Nanobody design against YwnH

The target is the bacterial putative phosphinothricin acetyltransferase YwnH: MTADTEPVSVEDRRQWFLNHSEKRPLYVKTDEDGNIYGWLSFETFYGRPAYNGTVEMSIYLNQDYRGKGLGSLFLQEAIDLAPSLGIRTLLAFIFGHNEASIRLFKKHGFETWGHLPRIAEMDGSRYDLDILGKEL

The starting binder, a nanobody numbered sequentially like the target, is: EVQLVESGGGLVQPGGSLRLSCTASGMSLPILLMGWYRQAPGNQRELAATIFYNGATLYADSVKGRFTISRDKNTVYLQMNSLKPEDTAVYYCHLILGDSSIYGENYWGQGTQVTVSS

Backbone model:
Amino acid sequence: MTADTEPVSVEDRRQWFLNHSEKRPLYVKTDEDGNIYGWLSFETFYGRPAYNGTVEMSIYLNQDYRGKGLGSLFLQEAIDLAPSLGIRTLLAFIFGHNEASIRLFKKHGFETWGHLPRIAEMDGSRYDLDILGKEL
Amino acid sequence: EVQLVESGGGLVQPGGSLRLSCTASGMSLPILLMGWYRQAPGNQRELAATIFYNGATLYADSVKGRFTISRDKNTVYLQMNSLKPEDTAVYYCHLILGDSSIYGENYWGQGTQVTVSS
């Protein structure tokens, strides 16, 4: 079930997509031509009942939308939506070299809660992971 | 550097099938989605199918029930069944890289021609 309070327009087309349950949605944003330009997801953290109020949040915005303040607006939209889904704690798992994203999350009240060296491996290379957290 | 290697296009009769594949390499951020867009002559590029990092899929209405997208690690596949002349287009592999961050990286393949003609 999706809630789309905005009509499809020439400039902005929102398409809702639910994954797992209504409490852990994946929302997809498309432009007027149907191209995906962003999304927001809330994923279960750790999968144990004690953590039901805590989620991993993932946000994407196409790089062509940089410099227009849309990243900050989209992140704030996600933060504002989370309590209605029963979420009390947001976690963002951001690669340590993604400095721009880390700065943006910190601007919105996230703090570094953890640093996991070299735990990600992609295409033969190892990467650090920062865990940024925010209590709602 | 990120590279996308596409294959599987060709000429087929209406009602036939083709399977496209695209393999991504050279990434420094995780794959958030892989998919296929298509562009017919005189038209704008449009989404055909996409598969997200968590396995969720999104299809254009015009291909639902006929196309199936799947992914195995860094390779995305598009199984195209019951092909129609209107499926004739250049199909572009699409890749978005990112983490929980906001600004991901958007990449396109060079395209592979699919022609459905009797």

All structures here are computed, so every effect on binding is a prediction rather than a measurement.

1. After A56R and E105T, does the binder bind the target more or less avidly? More avidly, the prediction suggests. In CDR2, Arg56 rests against the target's Leu26, which alanine hardly reached. In CDR3, Thr105 hydrogen-bonds to the target's Gln63, which glutamate only grazed, and neighboring Gly104 gains a backbone bond to the same residue. Either edit could be responsible, and both are kept.

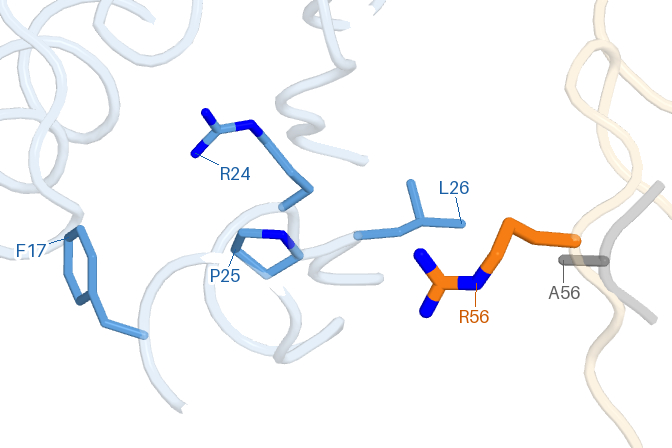
A56R near the target's Arg24, Pro25 and Leu26, with the old side chain gray, the new one orange and target residues blue. Only one of the repeated predictions is pictured each time, with dashes for its possible hydrogen bonds; the description keeps to bonds found in a majority of the models.

2. Could L29S, D99G and Y103F give the binder a tighter hold? No, a looser hold is predicted. Position 29 in CDR1 skims the target's Met122 either way, and Phe103 in CDR3 keeps tyrosine's packing on the target's Leu61 and Arg66. Gly99, however, gives up aspartate's hydrogen bond to the target's Asn98 and most of its contact with Phe95. That may be the main cost, and the edits are dropped.

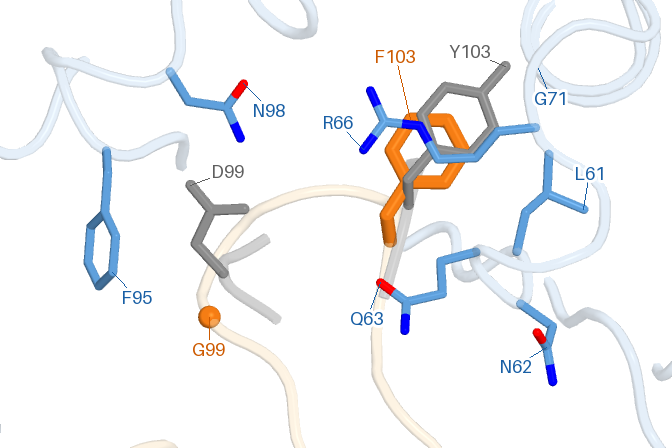
Y103F and D99G with the target's Leu61, Arg66, Phe95 and Asn98.

3. Would you expect F52L and S101W to loosen the binder's hold? Yes, the modeled hold loosens greatly, and neither edit is kept. The binder's Phe52 had covered the target's Leu26, Val28 and Trp39, while its Ser101 hydrogen-bonded to the target's Asn98. No reliable pose emerges, so one can only infer that leucine covers too little of that hydrophobic patch or that tryptophan crowds CDR3.

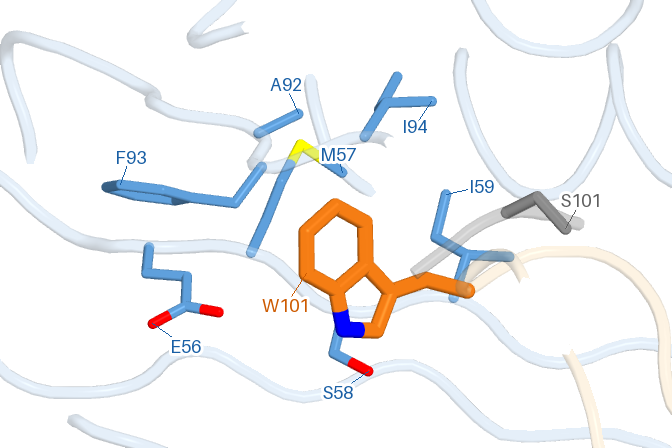
S101W near the target's Ile59, Phe93 and Ile94.

4. Do F52I, S100G and T105L do anything to binding at all? Yes, they are predicted to weaken it sharply, and the set is discarded. They remove the binder's aromatic ring at 52, the Ser100 hydroxyl that bonded to the backbone of the target's Phe93, and the Thr105 hydroxyl that bonded to its Gln63. The modeled placement is too uncertain to show which loss matters.

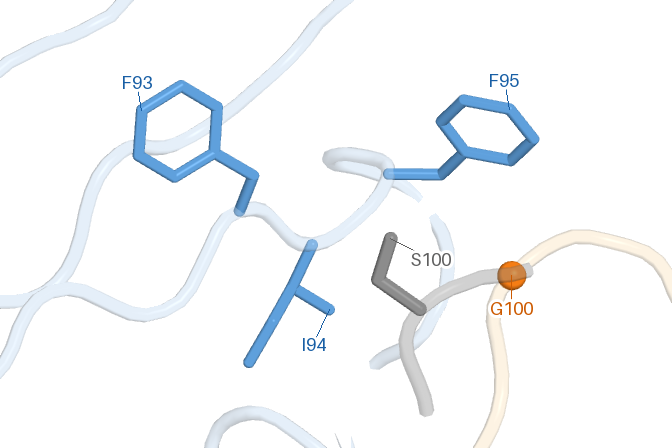
S100G beside the target's Phe93, Ile94 and Phe95.

5. What happens to affinity when I96P and S101D are introduced into CDR3? Predicted affinity falls steeply, and both are set aside. The binder's Ile96 had leaned on the target's Tyr60, and its Ser101 had bonded to the target's Asn98. With no dependable pose, the reasons are conjecture: proline may distort the base of the loop, and aspartate may bring a charge too close to hydrophobic side chains.

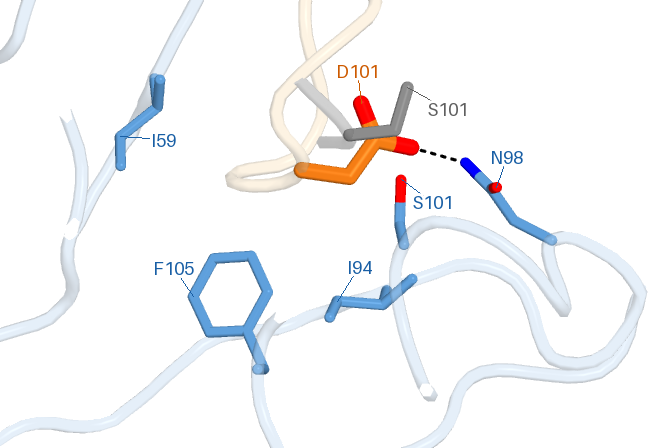
S101D among the target's Ile59, Ile94, Asn98 and Phe105.

6. Are Y53N, L58Q and D99Q expected to increase affinity? No; a large decrease is expected, so none is retained. In CDR2, Tyr53 had lain against the target's Trp39 and hydrogen-bonded to Ser41 and Glu43, while Leu58 met the target's Val28. The binder's Asp99 had bonded to the target's Asn98. Amides may replace the ring and the leucine poorly, but there is no trustworthy pose to confirm this.

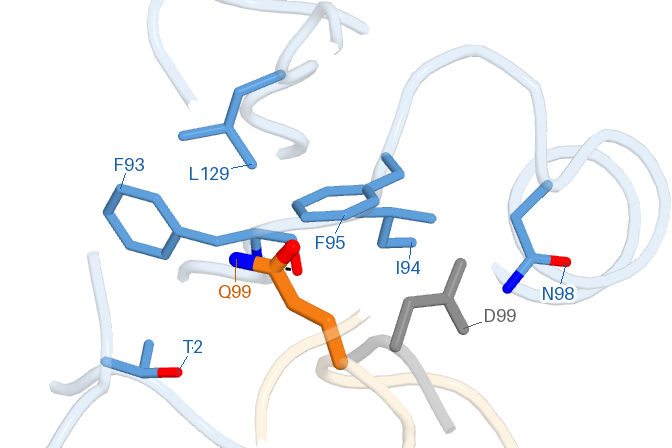
D99Q near the target's Phe95 and Asn98.

7. After F52Y and Y53L, does the binder bind more or less avidly? Much less avidly, according to the prediction, and both are rejected. The complex has no well-defined arrangement. Tyr52 may press a hydroxyl into the target's Leu26, Val28 and Trp39 patch, while Leu53 cannot make tyrosine's hydrogen bonds to the target's Ser41 and Glu43.

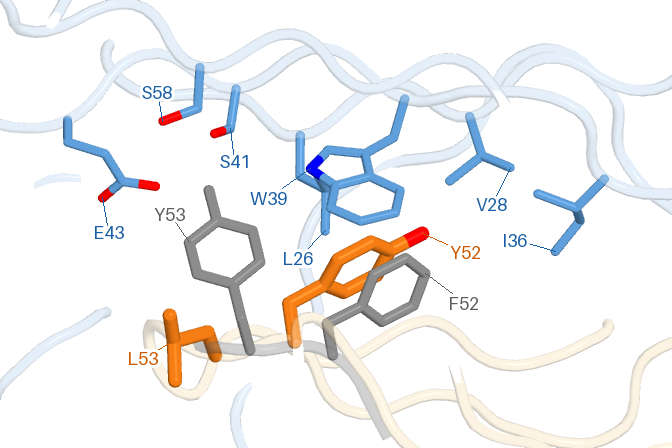
F52Y and Y53L with the target's Leu26, Val28, Trp39, Ser41 and Glu43.

8. Could P30A, L32F and Y103F tighten the hold? No, the computed hold is looser, and the best design so far stands. In CDR1, Pro30 had sat against the target's Phe95 and Met122, and Leu32 against its Trp39 and Tyr60. The binder's Tyr103 had met the target's Leu61 and Arg66. Alanine may be too small or Phe32 too bulky, but the new pose is too doubtful to tell.

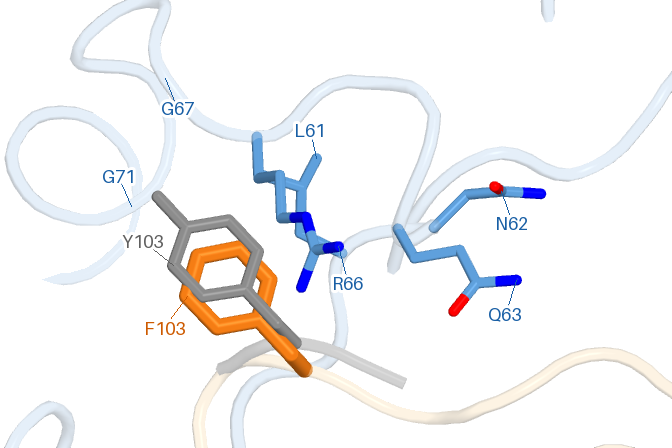
Y103F near the target's Leu61, Gln63 and Arg66.

9. Would you expect S100G alone to loosen the hold? No, it is predicted to tighten it, and it is carried forward. The binder loses serine's bond to the target's Phe93, but the Gly100 backbone takes over from Asp99 in bonding to the target's Asn98. Elsewhere, the binder's Arg56 gains a salt bridge to the target's Glu43, while its Ile102 loses some packing. Glycine probably lets CDR3 settle more comfortably, which suggests that trial 4 suffered from its other edits.

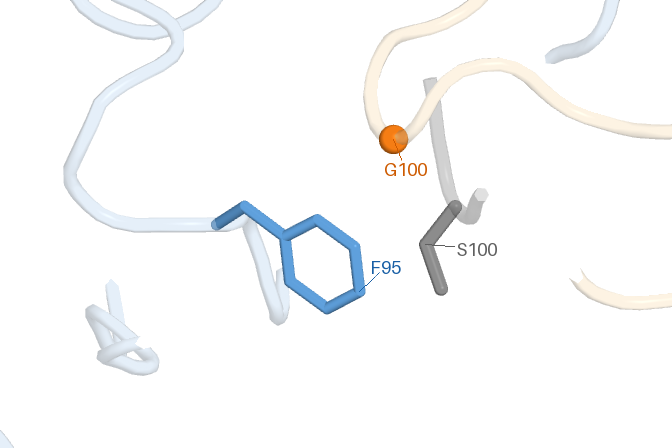
S100G near the target's Phe95, with the old binder laid onto the new pose.

10. Do L29I and Y103Q do anything to binding? Yes, they weaken it in the model and are dropped. The binder's Ile29 loses leucine's faint touch on the target's Met122. Its Gln103 only brushes the target, where tyrosine packed on Leu61, Gln63 and Arg66, and the binder's Gly100, Gly104 and Thr105 each lose a hydrogen bond. Nonpolar packing at 103 may steady this stretch of CDR3.

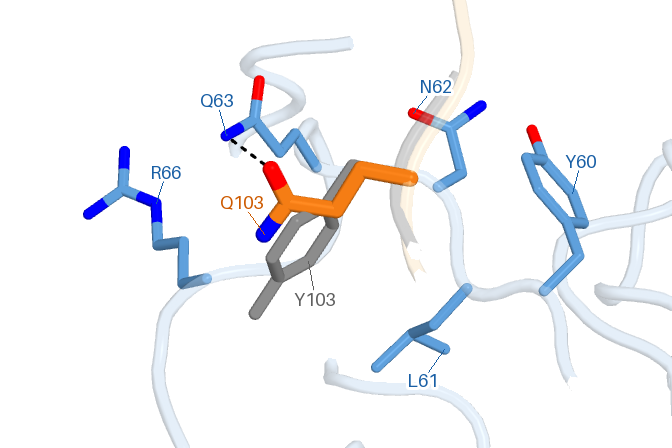
Y103Q with the target's Tyr60, Leu61, Gln63 and Arg66.

11. What happens to affinity when L29W, F52I and Y53R are introduced? Computed affinity drops a long way, and none is kept. Despite its size, the binder's Trp29 finds no lasting contact. Ile52 keeps the target's Leu26 but loses Trp39, and Arg53 merely grazes the target's Ser58, abandoning tyrosine's bond to Ser41. The losses suggest that this face of the target suits the original aromatic pair.

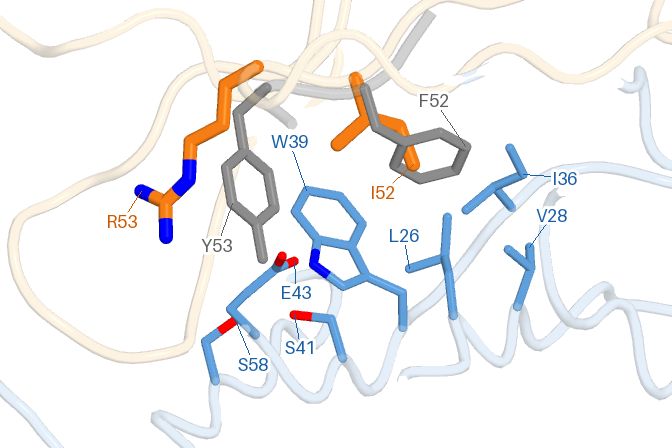
F52I and Y53R near the target's Leu26, Trp39, Ser41 and Ser58.

12. Are G55Y, R56E and G100L expected to increase affinity? No; a decrease is expected, and they are discarded. The binder's position 55 makes no stable contact either way. Glu56 touches the target's His20 and Leu26 but forfeits arginine's backbone bonds to Arg24 and Phe42 and its salt bridge to Glu43, which a negative charge could repel. The binder's Leu100 loses the bond to the target's Asn98. New packing by the binder's Thr50 and Leu58 apparently fails to compensate.

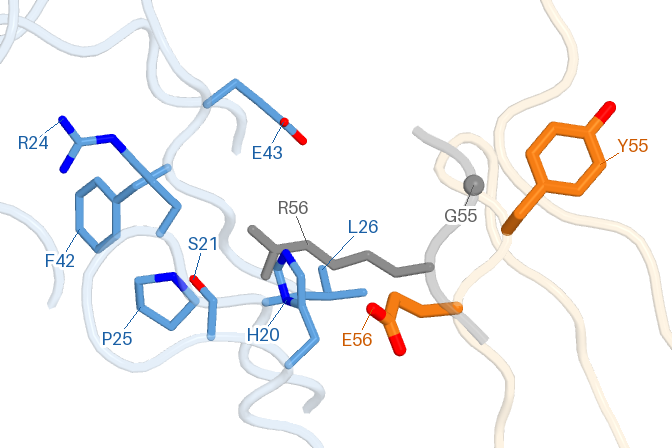
R56E and G55Y near the target's His20, Arg24, Leu26 and Glu43.

13. After L29G, L33A and S101A, does the binder bind more or less avidly? More avidly, the model indicates, and all three are kept. In CDR1, Gly29 skims the target's Met122 as leucine did, and Ala33 has less contact with the target's Trp39. In CDR3, Ala101 nestles against the target's Asn98, which serine by now scarcely touched. The binder's Thr50 and Phe52 also reach the target's Ile36. Smaller side chains may allow closer seating, although other contacts are lost and no edit can be singled out.

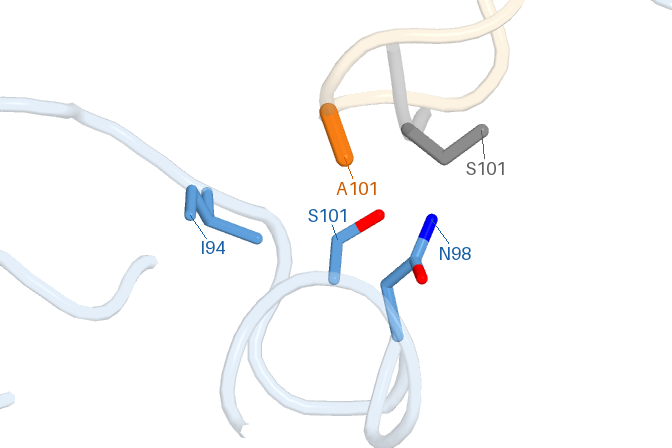
S101A beside the target's Ile94, Asn98 and Ser101.

14. Could P30L, T50I and Y103L give a tighter hold? Yes, a tighter hold is predicted, and they are carried forward. The main partners stay the same: binder Leu30 meets target Met122, binder Ile50 meets target Ile36, and binder Leu103 meets target Leu61 and Arg66, though no longer Gln63. The binder's Ser28 and Gly29 gain hydrogen bonds to the target's Asp123, and framework Tyr37 regains one to the target's Ile36 backbone. Replacing proline may free CDR1 to approach, but the credit cannot be divided.

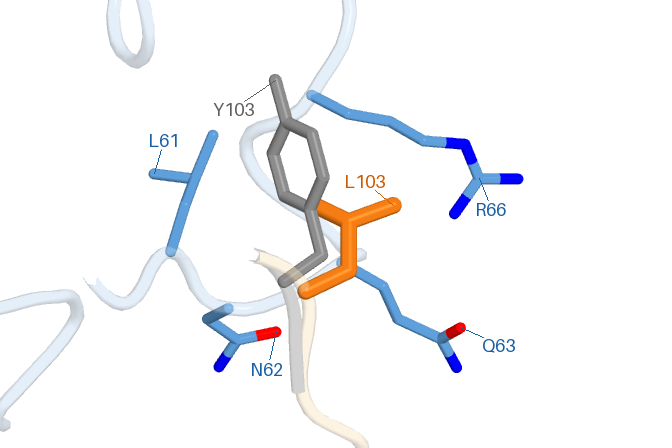
Y103L with the target's Leu61, Gln63 and Arg66.

15. Would you expect S28A and N54S to loosen the hold? Yes, it loosens in the prediction, and neither is kept. The binder's Ala28 lacks the hydroxyl that bonded to the target's Asp123, and its Ser54 seems too short to keep asparagine's bond to the target's Glu43. The binder's Phe52 and Tyr53 also lose contacts, and a restored salt bridge from Arg56 does not appear to make up the difference.

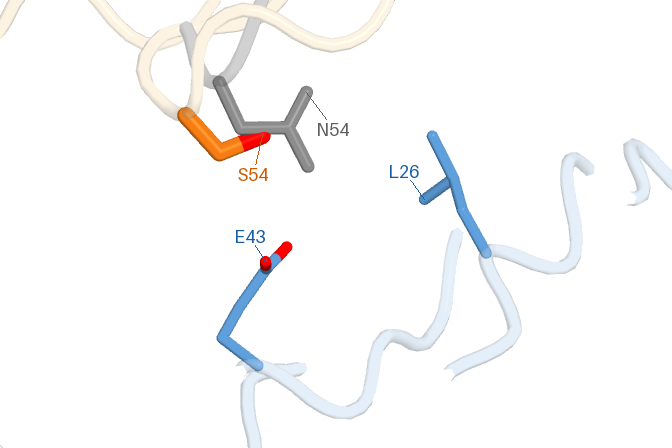
N54S near the target's Leu26 and Glu43.

The best design overall comes from trial 14 and carries L29G, P30L, L33A, T50I, A56R, S100G, S101A, Y103L and E105T. It is predicted to bind far better than the start, with a confidently modeled interface.

Its sequence is: EVQLVESGGGLVQPGGSLRLSCTASGMSGLILAMGWYRQAPGNQRELAAIIFYNGRTLYADSVKGRFTISRDKNTVYLQMNSLKPEDTAVYYCHLILGDGAILGTNYWGQGTQVTVSS

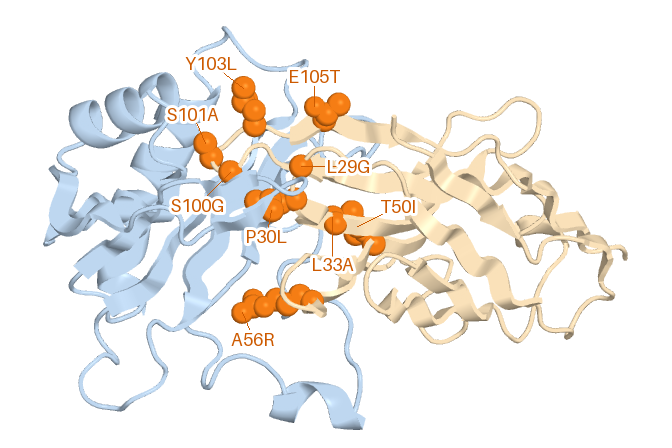
The whole final complex, with the target pale blue, the binder pale orange and side chains that differ from the start as orange spheres.

What does this target want from a binder? Over its Leu26, Val28, Ile36 and Trp39, the predictions favor a hydrophobic cover from the binder's Leu32, Ile50, Phe52 and Leu58. Beside that patch, they favor hydrogen-bond donors, with the binder's Tyr53 and Asn54 facing the target's Ser41 and Glu43 and its Arg56 reaching the target's backbone.

In CDR3, they favor Asp99 followed by small residues at 100 and 101 near the target's Phe95 and Asn98. Nonpolar side chains at 96, 102 and 103 then pack along the target's Ile59 to Leu61, with backbone bonds from 102 and 104 and a threonine at 105 for the target's Gln63. In CDR1, they favor Ser28 and Gly29 facing the target's Asp123, and Leu30 on its Met122.

The predictions argue against replacing the binder's Phe52 or Tyr53, and against a negative charge at 56, proline at 96, bulk at 100, bulk or charge at 101, and glutamine at 103. Only S100G is tested alone, so the other preferences are inferred from groups of edits and their modeled contacts.